Designing a nanobody against the helical surface of TnpV

The binder covers a largely helical surface of TnpV, a protein from Actinomycetes, where exposed phenylalanine, leucine and methionine side chains lie among glutamates and asparagines. The target sequence may be just one domain of the protein. All structures and binding effects described here are computed predictions, and none is measured in a laboratory.

Target sequence: MEGMTMNQFGADAEKHWKGIRAEEYALIEDPTRYFTELGERIAAEIERRTNEQERQQKAGQSEDFMANLAGLNNVAMTVRDDVMREMAFTEPGTTM

Starting nanobody (VHH): QVQLVETGGGLVQPGGSLRLSCTASGFNFVVLSEHWVRQAPGKGLEWLSSIIWYGGDTSYADSVKGRFTISRDNAKNTLYLQMNSLQPDDTAVYFCARRAFSSSGGIKIYWGQGTQVTVSS

Co-folded model of the target and the binder:
Amino acid sequence: MEGMTMNQFGADAEKHWKGIRAEEYALIEDPTRYFTELGERIAAEIERRTNEQERQQKAGQSEDFMANLAGLNNVAMTVRDDVMREMAFTEPGTTM
Amino acid sequence: QVQLVETGGGLVQPGGSLRLSCTASGFNFVVLSEHWVRQAPGKGLEWLSSIIWYGGDTSYADSVKGRFTISRDNAKNTLYLQMNSLQPDDTAVYFCARRAFSSSGGIKIYWGQGTQVTVSS
Repeated sequence: MEGMTMNQFGADAEKHWKGIRAEEYALIEDPTRYFTELGERIAAEIERRTNEQERQQKAGQSEDFMANLAGLNNVAMTVRDDVMREMAFTEPGTTM
Repeated sequence: QVQLVETGGGLVQPGGSLRLSCTASGFNFVVLSEHWVRQAPGKGLEWLSSIIWYGGDTSYADSVKGRFTISRDNAKNTLYLQMNSLQPDDTAVYFCARRAFSSSGGIKIYWGQGTQVTVSS
């Protein structure tokens, strides 16, 4: 084990390519390594963007932080969806 | 498997200090934030403090501001709560919580089992 297993983002990307972009998938020499590494890059970008957005929202939060979580969670899921679209479907410079 | 384990609770005299620890294991997803929450006997959950995963922006409930400090050691995957100037009404079970993406793709709050803090003479 290289110390890394494929995360959910890499797995979702691989499932999409294998099922819907089969010709592009077939050009990948080592799909497991490719999508494991892609999944880690996706996770890092989701982390970066959500941390930035949650810092920006801190001043507008109510006195009960737990009450704000639904709104924060919606933003985080939007970031995840945006990053998946951008990096799982528009990665022509990272295909190997 | 995700797990959060709190330690460091105990009996302390009024005016004393305790440092709680929360060690996480089994997470392989994006973590968004971490929190300390307490439940006094016969009462509901009271949010105390939060920290955004990276960068360390923190927030505190008014009831603990200036007395409690949240911090994180990423190398040890451990969240801390330093509690100073403890008073009897700080007696509670203290929980750590982690907000993170789950394996199913949604966002979930994971809870530890809690650690008892008792402040009495």

Residues are numbered sequentially along each chain, not by an antibody scheme. At the start, the binder's CDR1 loop meets target Phe9 and the helix around Glu47, while CDR2 follows that helix to target Arg55. CDR3 reaches target Asn73, Ala76, Met77 and Arg80, and framework tryptophans cover target Phe65 and Met66. Each step mutates the running best, and its mutations are carried forward only if the variant takes over that place.

1. Gly106→Leu + Ile107→Leu alters CDR3, where Gly106 grazes target Arg80 and Ile107 rests on target Asn73 and Met77. If these mutations are introduced, binding is predicted to stay about the same, so the starting design remains the running best. Leu107 keeps the old contacts and adds target Ala76, Leu106 finds no new partner, and binder Trp53 loses its hold on target Glu47. Gains and losses may cancel.

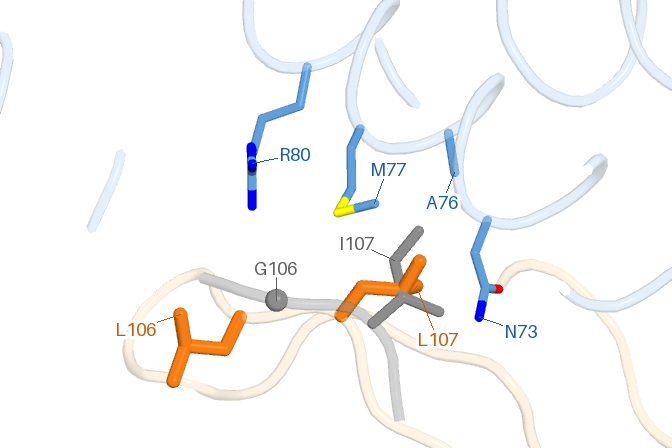
Ile107→Leu and Gly106→Leu, with old side chains in gray, new ones in orange, and target Asn73, Ala76, Met77 and Arg80 in blue. Throughout, dashed lines are the polar contacts of just the one model drawn; a bond that most other predictions lack is treated as absent in the text.

2. Gly55→Ser + Ser102→Asp + Ile107→Met spans CDR2 and CDR3. Gly55 and Ser102 only brush target Arg55 and Gln8, respectively, while Ile107 lies against target Asn73 and Met77. This variant is predicted to engage the target more strongly and becomes the running best. The binder shifts, Ser55 and Asp102 form backbone hydrogen bonds with target Glu47 and Gln8, and Met107 keeps the isoleucine's partners. The new bonds may anchor both loops, though no single mutation can be credited.

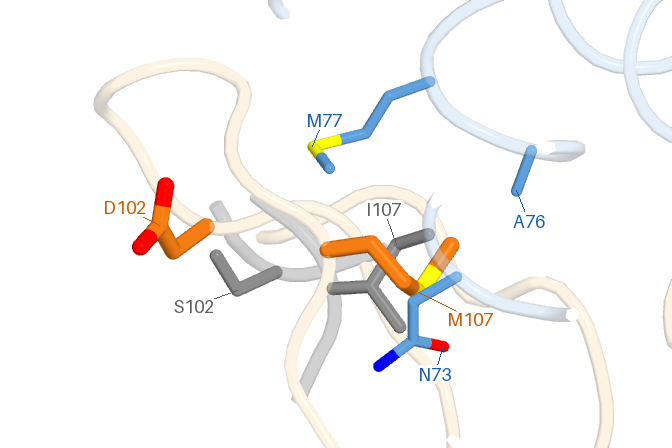
Ile107→Met and Ser102→Asp, with target Asn73, Ala76 and Met77.

3. Leu32→Asn + Gly105→Ala replaces a CDR1 leucine lying against target Glu47 and a CDR3 glycine whose backbone bonds to target Arg80. With this pair, predicted association deteriorates sharply. No reliable bound arrangement emerges, so contacts cannot explain the loss. Asparagine may be too polar here, or the loop may need glycine's backbone freedom.

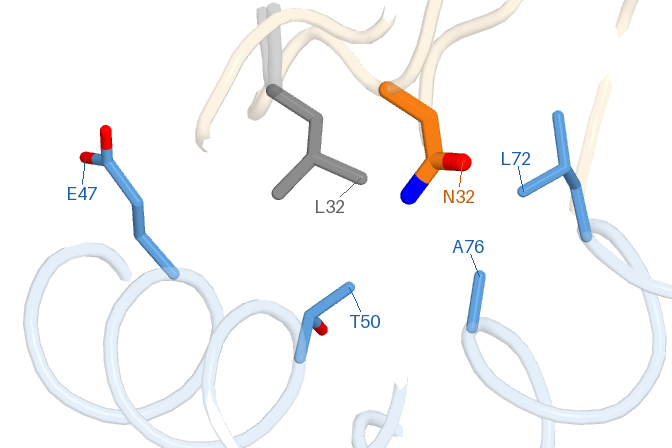
Leu32→Asn, with target Glu47, Thr50, Leu72 and Ala76.

4. Val30→Phe + Arg99→Tyr introduces aromatic rings. Val30 in CDR1 touches target Asn7, Gln8 and Phe9; Arg99 in CDR3 forms a salt bridge with target Glu54 and hydrogen bonds to target Asn73 and the Leu72 backbone. If both mutations are made, binding is expected to weaken greatly. The binder's placement becomes uncertain. Crowding at position 30 and loss of arginine's polar bonds are both plausible causes.

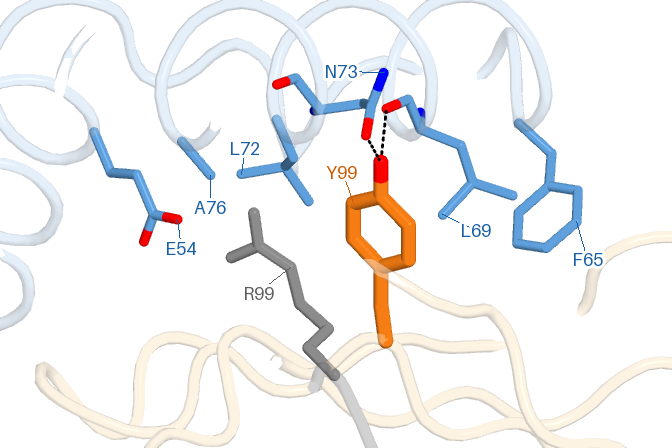
Arg99→Tyr, with target Glu54, Phe65, Leu69, Leu72 and Asn73.

5. Ser55→Gly + Asp102→Ser reverts the residues that make backbone hydrogen bonds with target Glu47 and Gln8. The variant is predicted to engage the target less strongly than the running best does. Both bonds disappear and the binder shifts. Since Met107 is still present, Ser55, Asp102 or both probably contribute to the gain in step 2.

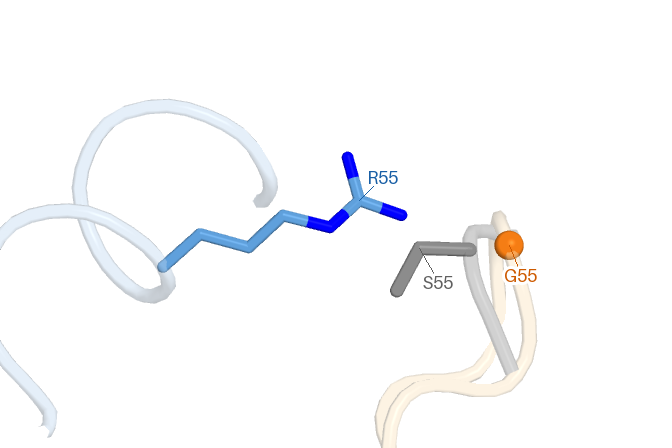
Ser55→Gly near target Arg55, with the old binder laid onto the new pose.

6. Val30→Trp + Trp53→Asn changes the valine beside target Asn7, Gln8 and Phe9, and a CDR2 tryptophan with a backbone hydrogen bond to target Glu47. With these mutations, modelled association falls steeply, and no dependable complex is found. A large ring at position 30 again accompanies a loss, suggesting limited room, although neither step tests it alone.

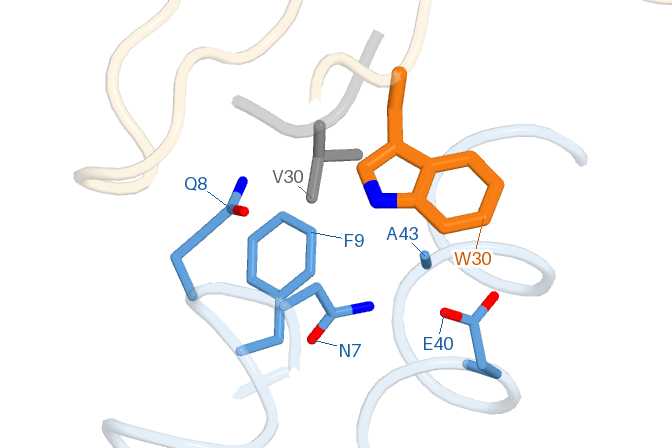
Val30→Trp, with target Asn7, Gln8, Phe9, Glu40 and Ala43.

7. Phe29→Asn + Asp102→Asn + Gly105→Glu alters a CDR1 residue that skims target Gln8, along with the CDR3 residues making backbone bonds to target Gln8 and Arg80. If these are introduced, binding is predicted to weaken severely. There is no trustworthy structure to interpret. As in step 3, Gly105 is replaced, which may disturb the loop's shape.

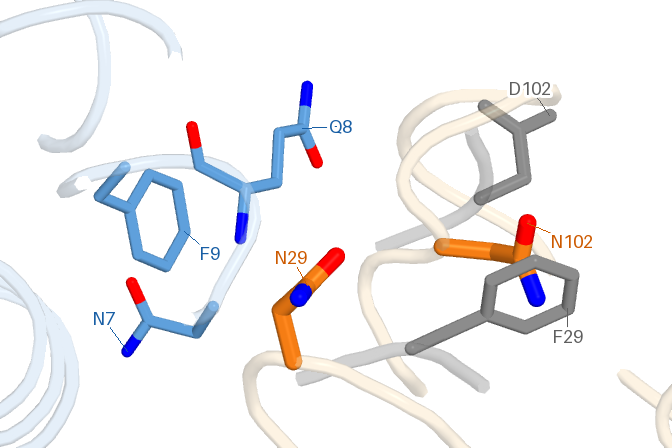
Phe29→Asn and Asp102→Asn, with target Asn7, Gln8 and Phe9.

8. Leu32→Arg + Asp102→Leu puts a charge where leucine meets target Glu47 and removes one where aspartate bonds to target Gln8. This variant is computed to engage the target far less strongly than the running best does. Its position is unresolved, leaving the cause open. A nearby glutamate does not guarantee that arginine will help, since the long side chain also needs room.

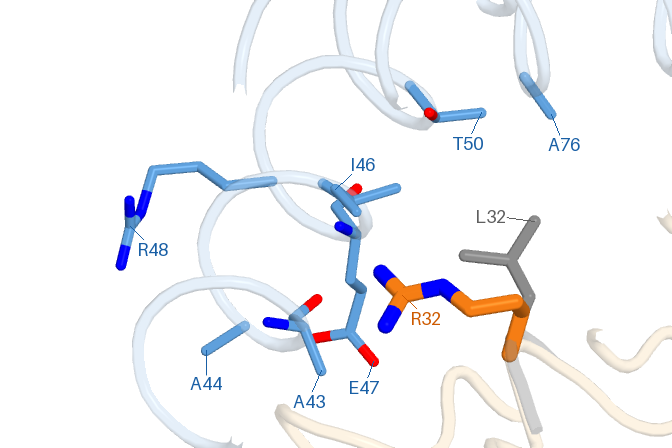
Leu32→Arg laid onto the earlier design's pose, with target Ile46, Glu47, Arg48 and Thr50.

9. Ile52→Glu + Met107→Leu changes a CDR2 residue resting on target Glu47 and the CDR3 contact with target Asn73 and Met77. With this pair, predicted association seems to hold, and the running best is unchanged. Leu107 keeps the same partners. Glu52 touches target Glu47 and Asn51, bringing like charges close, while binder Ser55 gains a hydrogen bond to that glutamate, perhaps offsetting the repulsion.

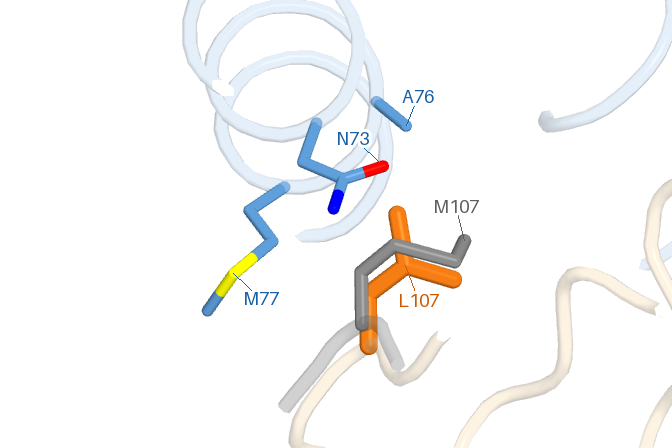
Met107→Leu, with target Asn73, Ala76 and Met77.

10. In His35→Phe + Phe101→His + Asp102→Gln, the old CDR1 histidine touches target Phe65, Phe101 of CDR3 nestles among target Phe9, Ile46, Ala76 and Arg80, and Asp102 bonds to target Gln8. If all three are changed, binding is expected to weaken greatly. The binder cannot be placed with confidence. Histidine may be too polar for the mostly hydrophobic site around position 101, but the other mutations could also be responsible.

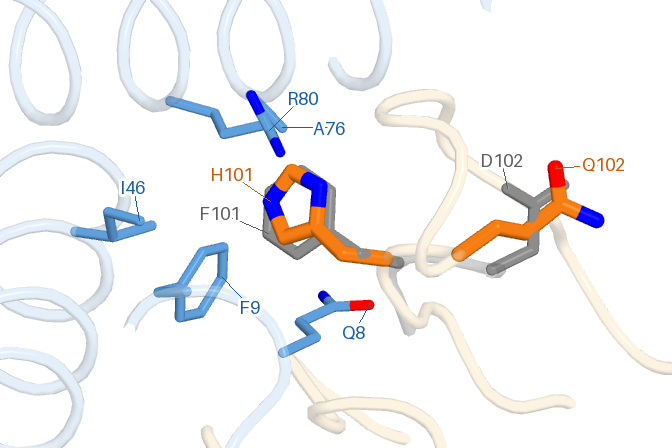
Phe101→His and Asp102→Gln, with target Gln8, Phe9, Ile46, Ala76 and Arg80.

11. Arg99→Phe + Phe101→Asp + Gly106→Tyr reworks CDR3, replacing the arginine paired with target Glu54, the ring against target Phe9 and Ile46, and a glycine grazing target Met77 and Arg80. The variant is predicted to engage the target far less strongly, with no settled binding geometry. Placing a carboxylate among nonpolar side chains is generally costly and may be part of the reason.

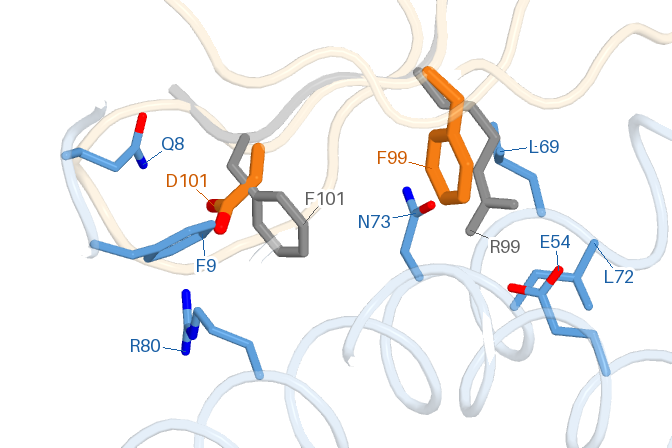
Arg99→Phe and Phe101→Asp laid onto the earlier design's pose, with target Phe9, Glu54, Leu72, Asn73 and Arg80.

12. Arg99→Asn + Gly106→Tyr shortens the residue bonded to target Glu54, Leu72 and Asn73, and enlarges the one near target Met77 and Arg80. With these mutations, computed association deteriorates sharply. Tyr106 lies against target Met77, but Asn99 only brushes target Leu69 and Leu72. The binder shifts, and its Val30 leaves target Asn7 and Phe9. Asparagine may be too short to replace arginine's bonds, or tyrosine may displace the loop.

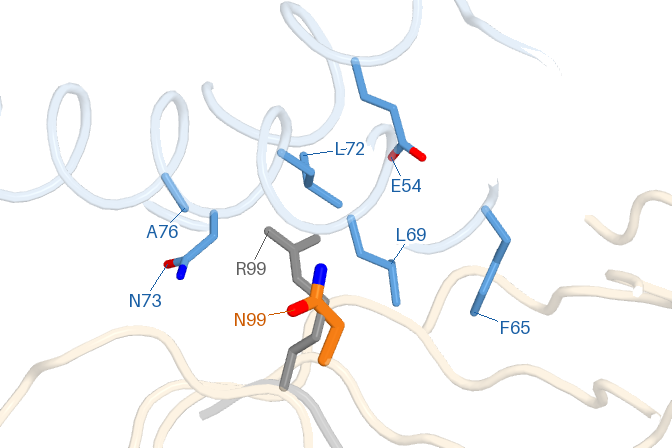
Arg99→Asn, with target Glu54, Leu69, Leu72 and Asn73.

13. Leu32→Met + Tyr54→Ile + Phe101→Tyr involves every CDR. Leu32 touches target Glu47; Tyr54 covers target Ala43 and Ala44 and bonds to target Glu40 and Glu47; Phe101 fills the site beside target Phe9. If these mutations are introduced, predicted binding weakens. Met32 moves to target Thr50, and Tyr101 keeps most of its packing while bonding to target Gln8 and Ala76. Ile54 retains only packing against target Glu47, making the loss of Tyr54 a likely, though unisolated, cause.

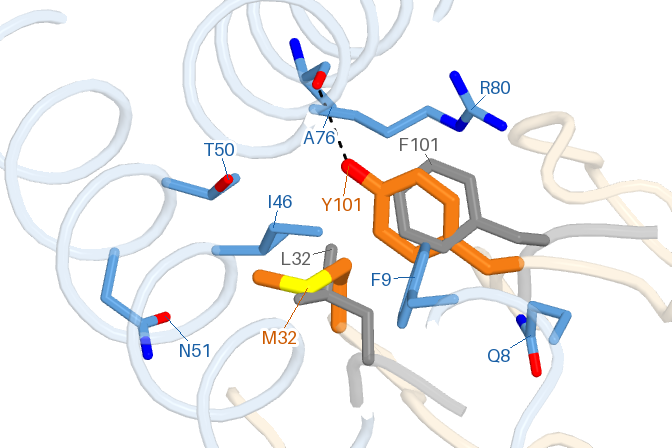
Phe101→Tyr and Leu32→Met, with target Gln8, Phe9, Ile46, Thr50, Ala76 and Arg80.

14. Phe101→Arg + Met107→Ser replaces the ring among target Phe9, Ile46, Ala76 and Arg80, and the methionine on target Asn73 and Met77. This variant is expected to engage the target much less strongly than the running best does. No convincing complex results. CDR3 probably loses useful nonpolar surface, and the new arginine might also repel target Arg80.

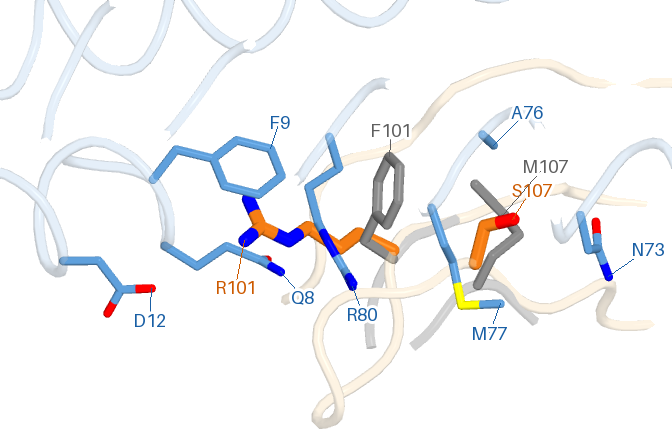
Phe101→Arg and Met107→Ser laid onto the earlier design's pose, with target Phe9, Asn73, Ala76, Met77 and Arg80.

15. Ser33→Arg + Ile52→Ala lengthens a CDR1 residue with no lasting target contact and trims the one resting on target Glu47. With this pair, predicted association improves, giving a new running best. Arg33 hydrogen bonds to target Asn51, and Ala52 still touches target Glu47. Binder Ser55 gains a bond to that glutamate, while binder Leu32 reaches target Ile46. The smaller alanine may make room for arginine beside this acidic helix, but their effects are not separated.

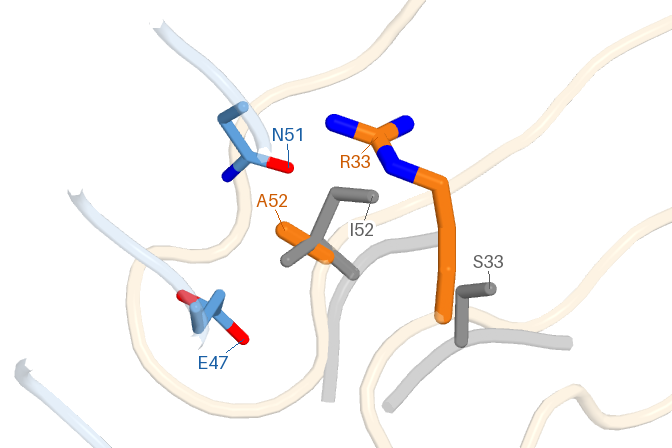
Ile52→Ala and Ser33→Arg, with target Glu47 and Asn51.

16. Arg33→Ser + Arg99→His + Asp102→Ser replaces residues bonded, respectively, to target Asn51, to target Glu54 and Leu72, and to target Gln8. If these are introduced, binding is predicted to stay about the same, and the running best stands. Neither serine holds a contact, but His99 lies against target Leu69 and Leu72 and hydrogen bonds to target Asn73. These contacts may compensate for the losses, suggesting that position 99 can do without arginine.

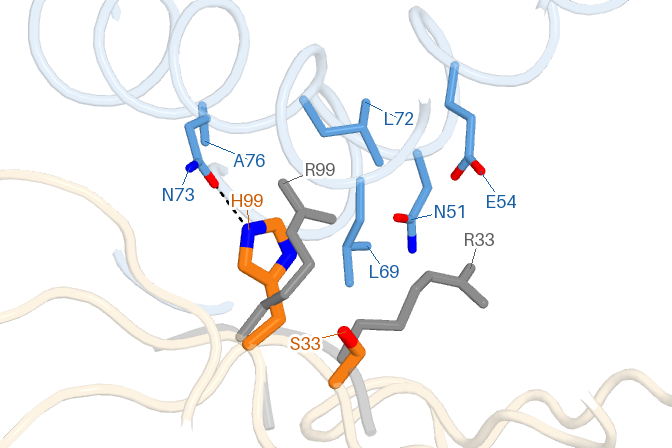
Arg99→His and Arg33→Ser, with target Asn51, Glu54, Leu69, Leu72 and Asn73.

17. Phe29→Gly + Arg99→Gln removes a ring with no stable target contact and the arginine bonded to target Glu54 and the Leu72 backbone. The variant is predicted to engage the target more strongly and becomes the running best. Gln99 touches target Leu69 and hydrogen bonds to target Asn73, while binder Arg33 takes over the salt bridge with target Glu54. Glutamine may supply the reach that asparagine lacks, though Gly29 could also contribute.

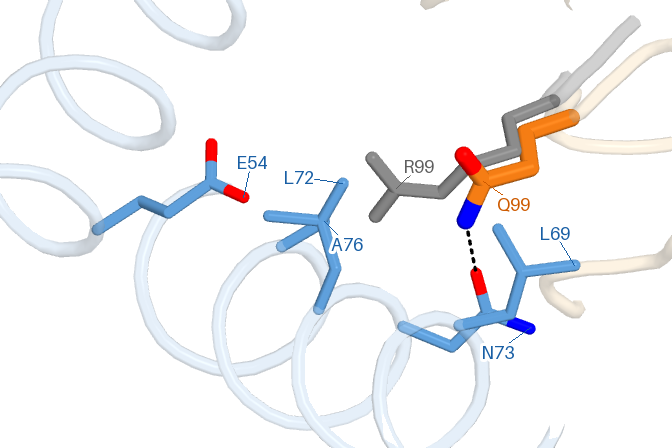
Arg99→Gln, with target Glu54, Leu69, Leu72, Asn73 and Ala76.

18. His35→Val + Tyr54→His changes the histidine against target Phe65 and the tyrosine that bonds to target Glu40 while covering target Ala43, Ala44 and Glu47. With these mutations, modelled association deteriorates. Val35 loses contact with the target. His54 keeps the packing and adds a bond to target Glu47 but makes none to target Glu40, and binder Arg33 loses its bond to target Asn51. Either shortened side chain could account for the decline.

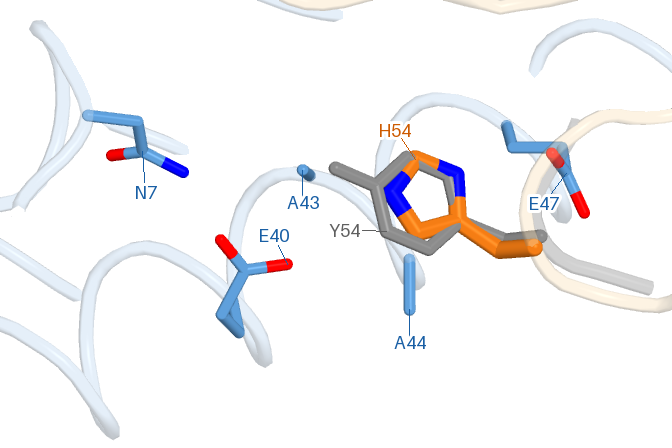
Tyr54→His, with target Asn7, Glu40, Ala43, Ala44 and Glu47.

The best design overall comes from step 17 and carries Phe29→Gly + Ser33→Arg + Ile52→Ala + Gly55→Ser + Arg99→Gln + Ser102→Asp + Ile107→Met. It is predicted to bind far better than the starting nanobody, and its interface is modelled with confidence.

Final sequence: QVQLVETGGGLVQPGGSLRLSCTASGFNGVVLREHWVRQAPGKGLEWLSSIAWYSGDTSYADSVKGRFTISRDNAKNTLYLQMNSLQPDDTAVYFCARQAFDSSGGMKIYWGQGTQVTVSS

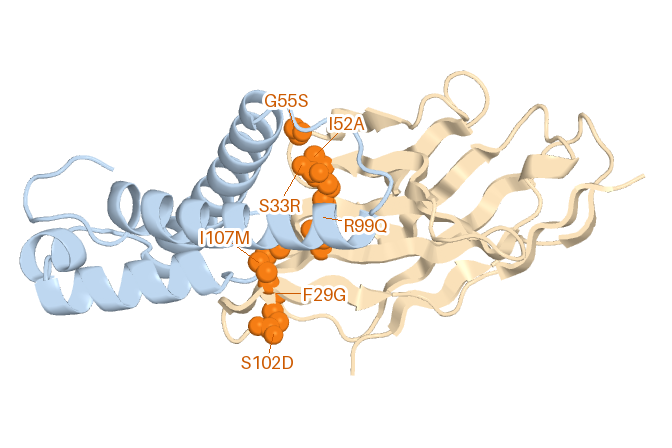
The whole final complex, with the target in pale blue, the binder in pale orange, and side chains that differ from the start as orange spheres.

The predictions favor a binder that combines polar bonds along the target's acidic helix with nonpolar cover on the neighboring patches. Because mutations come in groups, preferences at single positions remain inferences. In CDR2, Trp53, Tyr54 and Ser55 make backbone hydrogen bonds with target Glu47, and Tyr54 also reaches target Glu40. Binder Arg33, accompanied by a small residue at 52, engages target Asn51 and Glu54. In that setting, position 99 favors glutamine, a polar side chain long enough to reach target Asn73.

For the nonpolar contacts, the predictions favor phenylalanine at binder position 101, against target Phe9, Ile46 and Ala76, and methionine or leucine at 107, against target Met77. They favor keeping the binder's modest aliphatic Val30 and Leu32, its Gly105 beside target Arg80, and His35 and the framework residues over target Phe65 and Met66. Binder Asp102 adds a backbone bond but appears dispensable in some combinations. The changes to avoid are those that accompany predicted losses: large rings at 30, asparagine or arginine at 32, replacement of Tyr54 or Gly105, phenylalanine, tyrosine or asparagine at 99, and charged or more polar side chains at 101.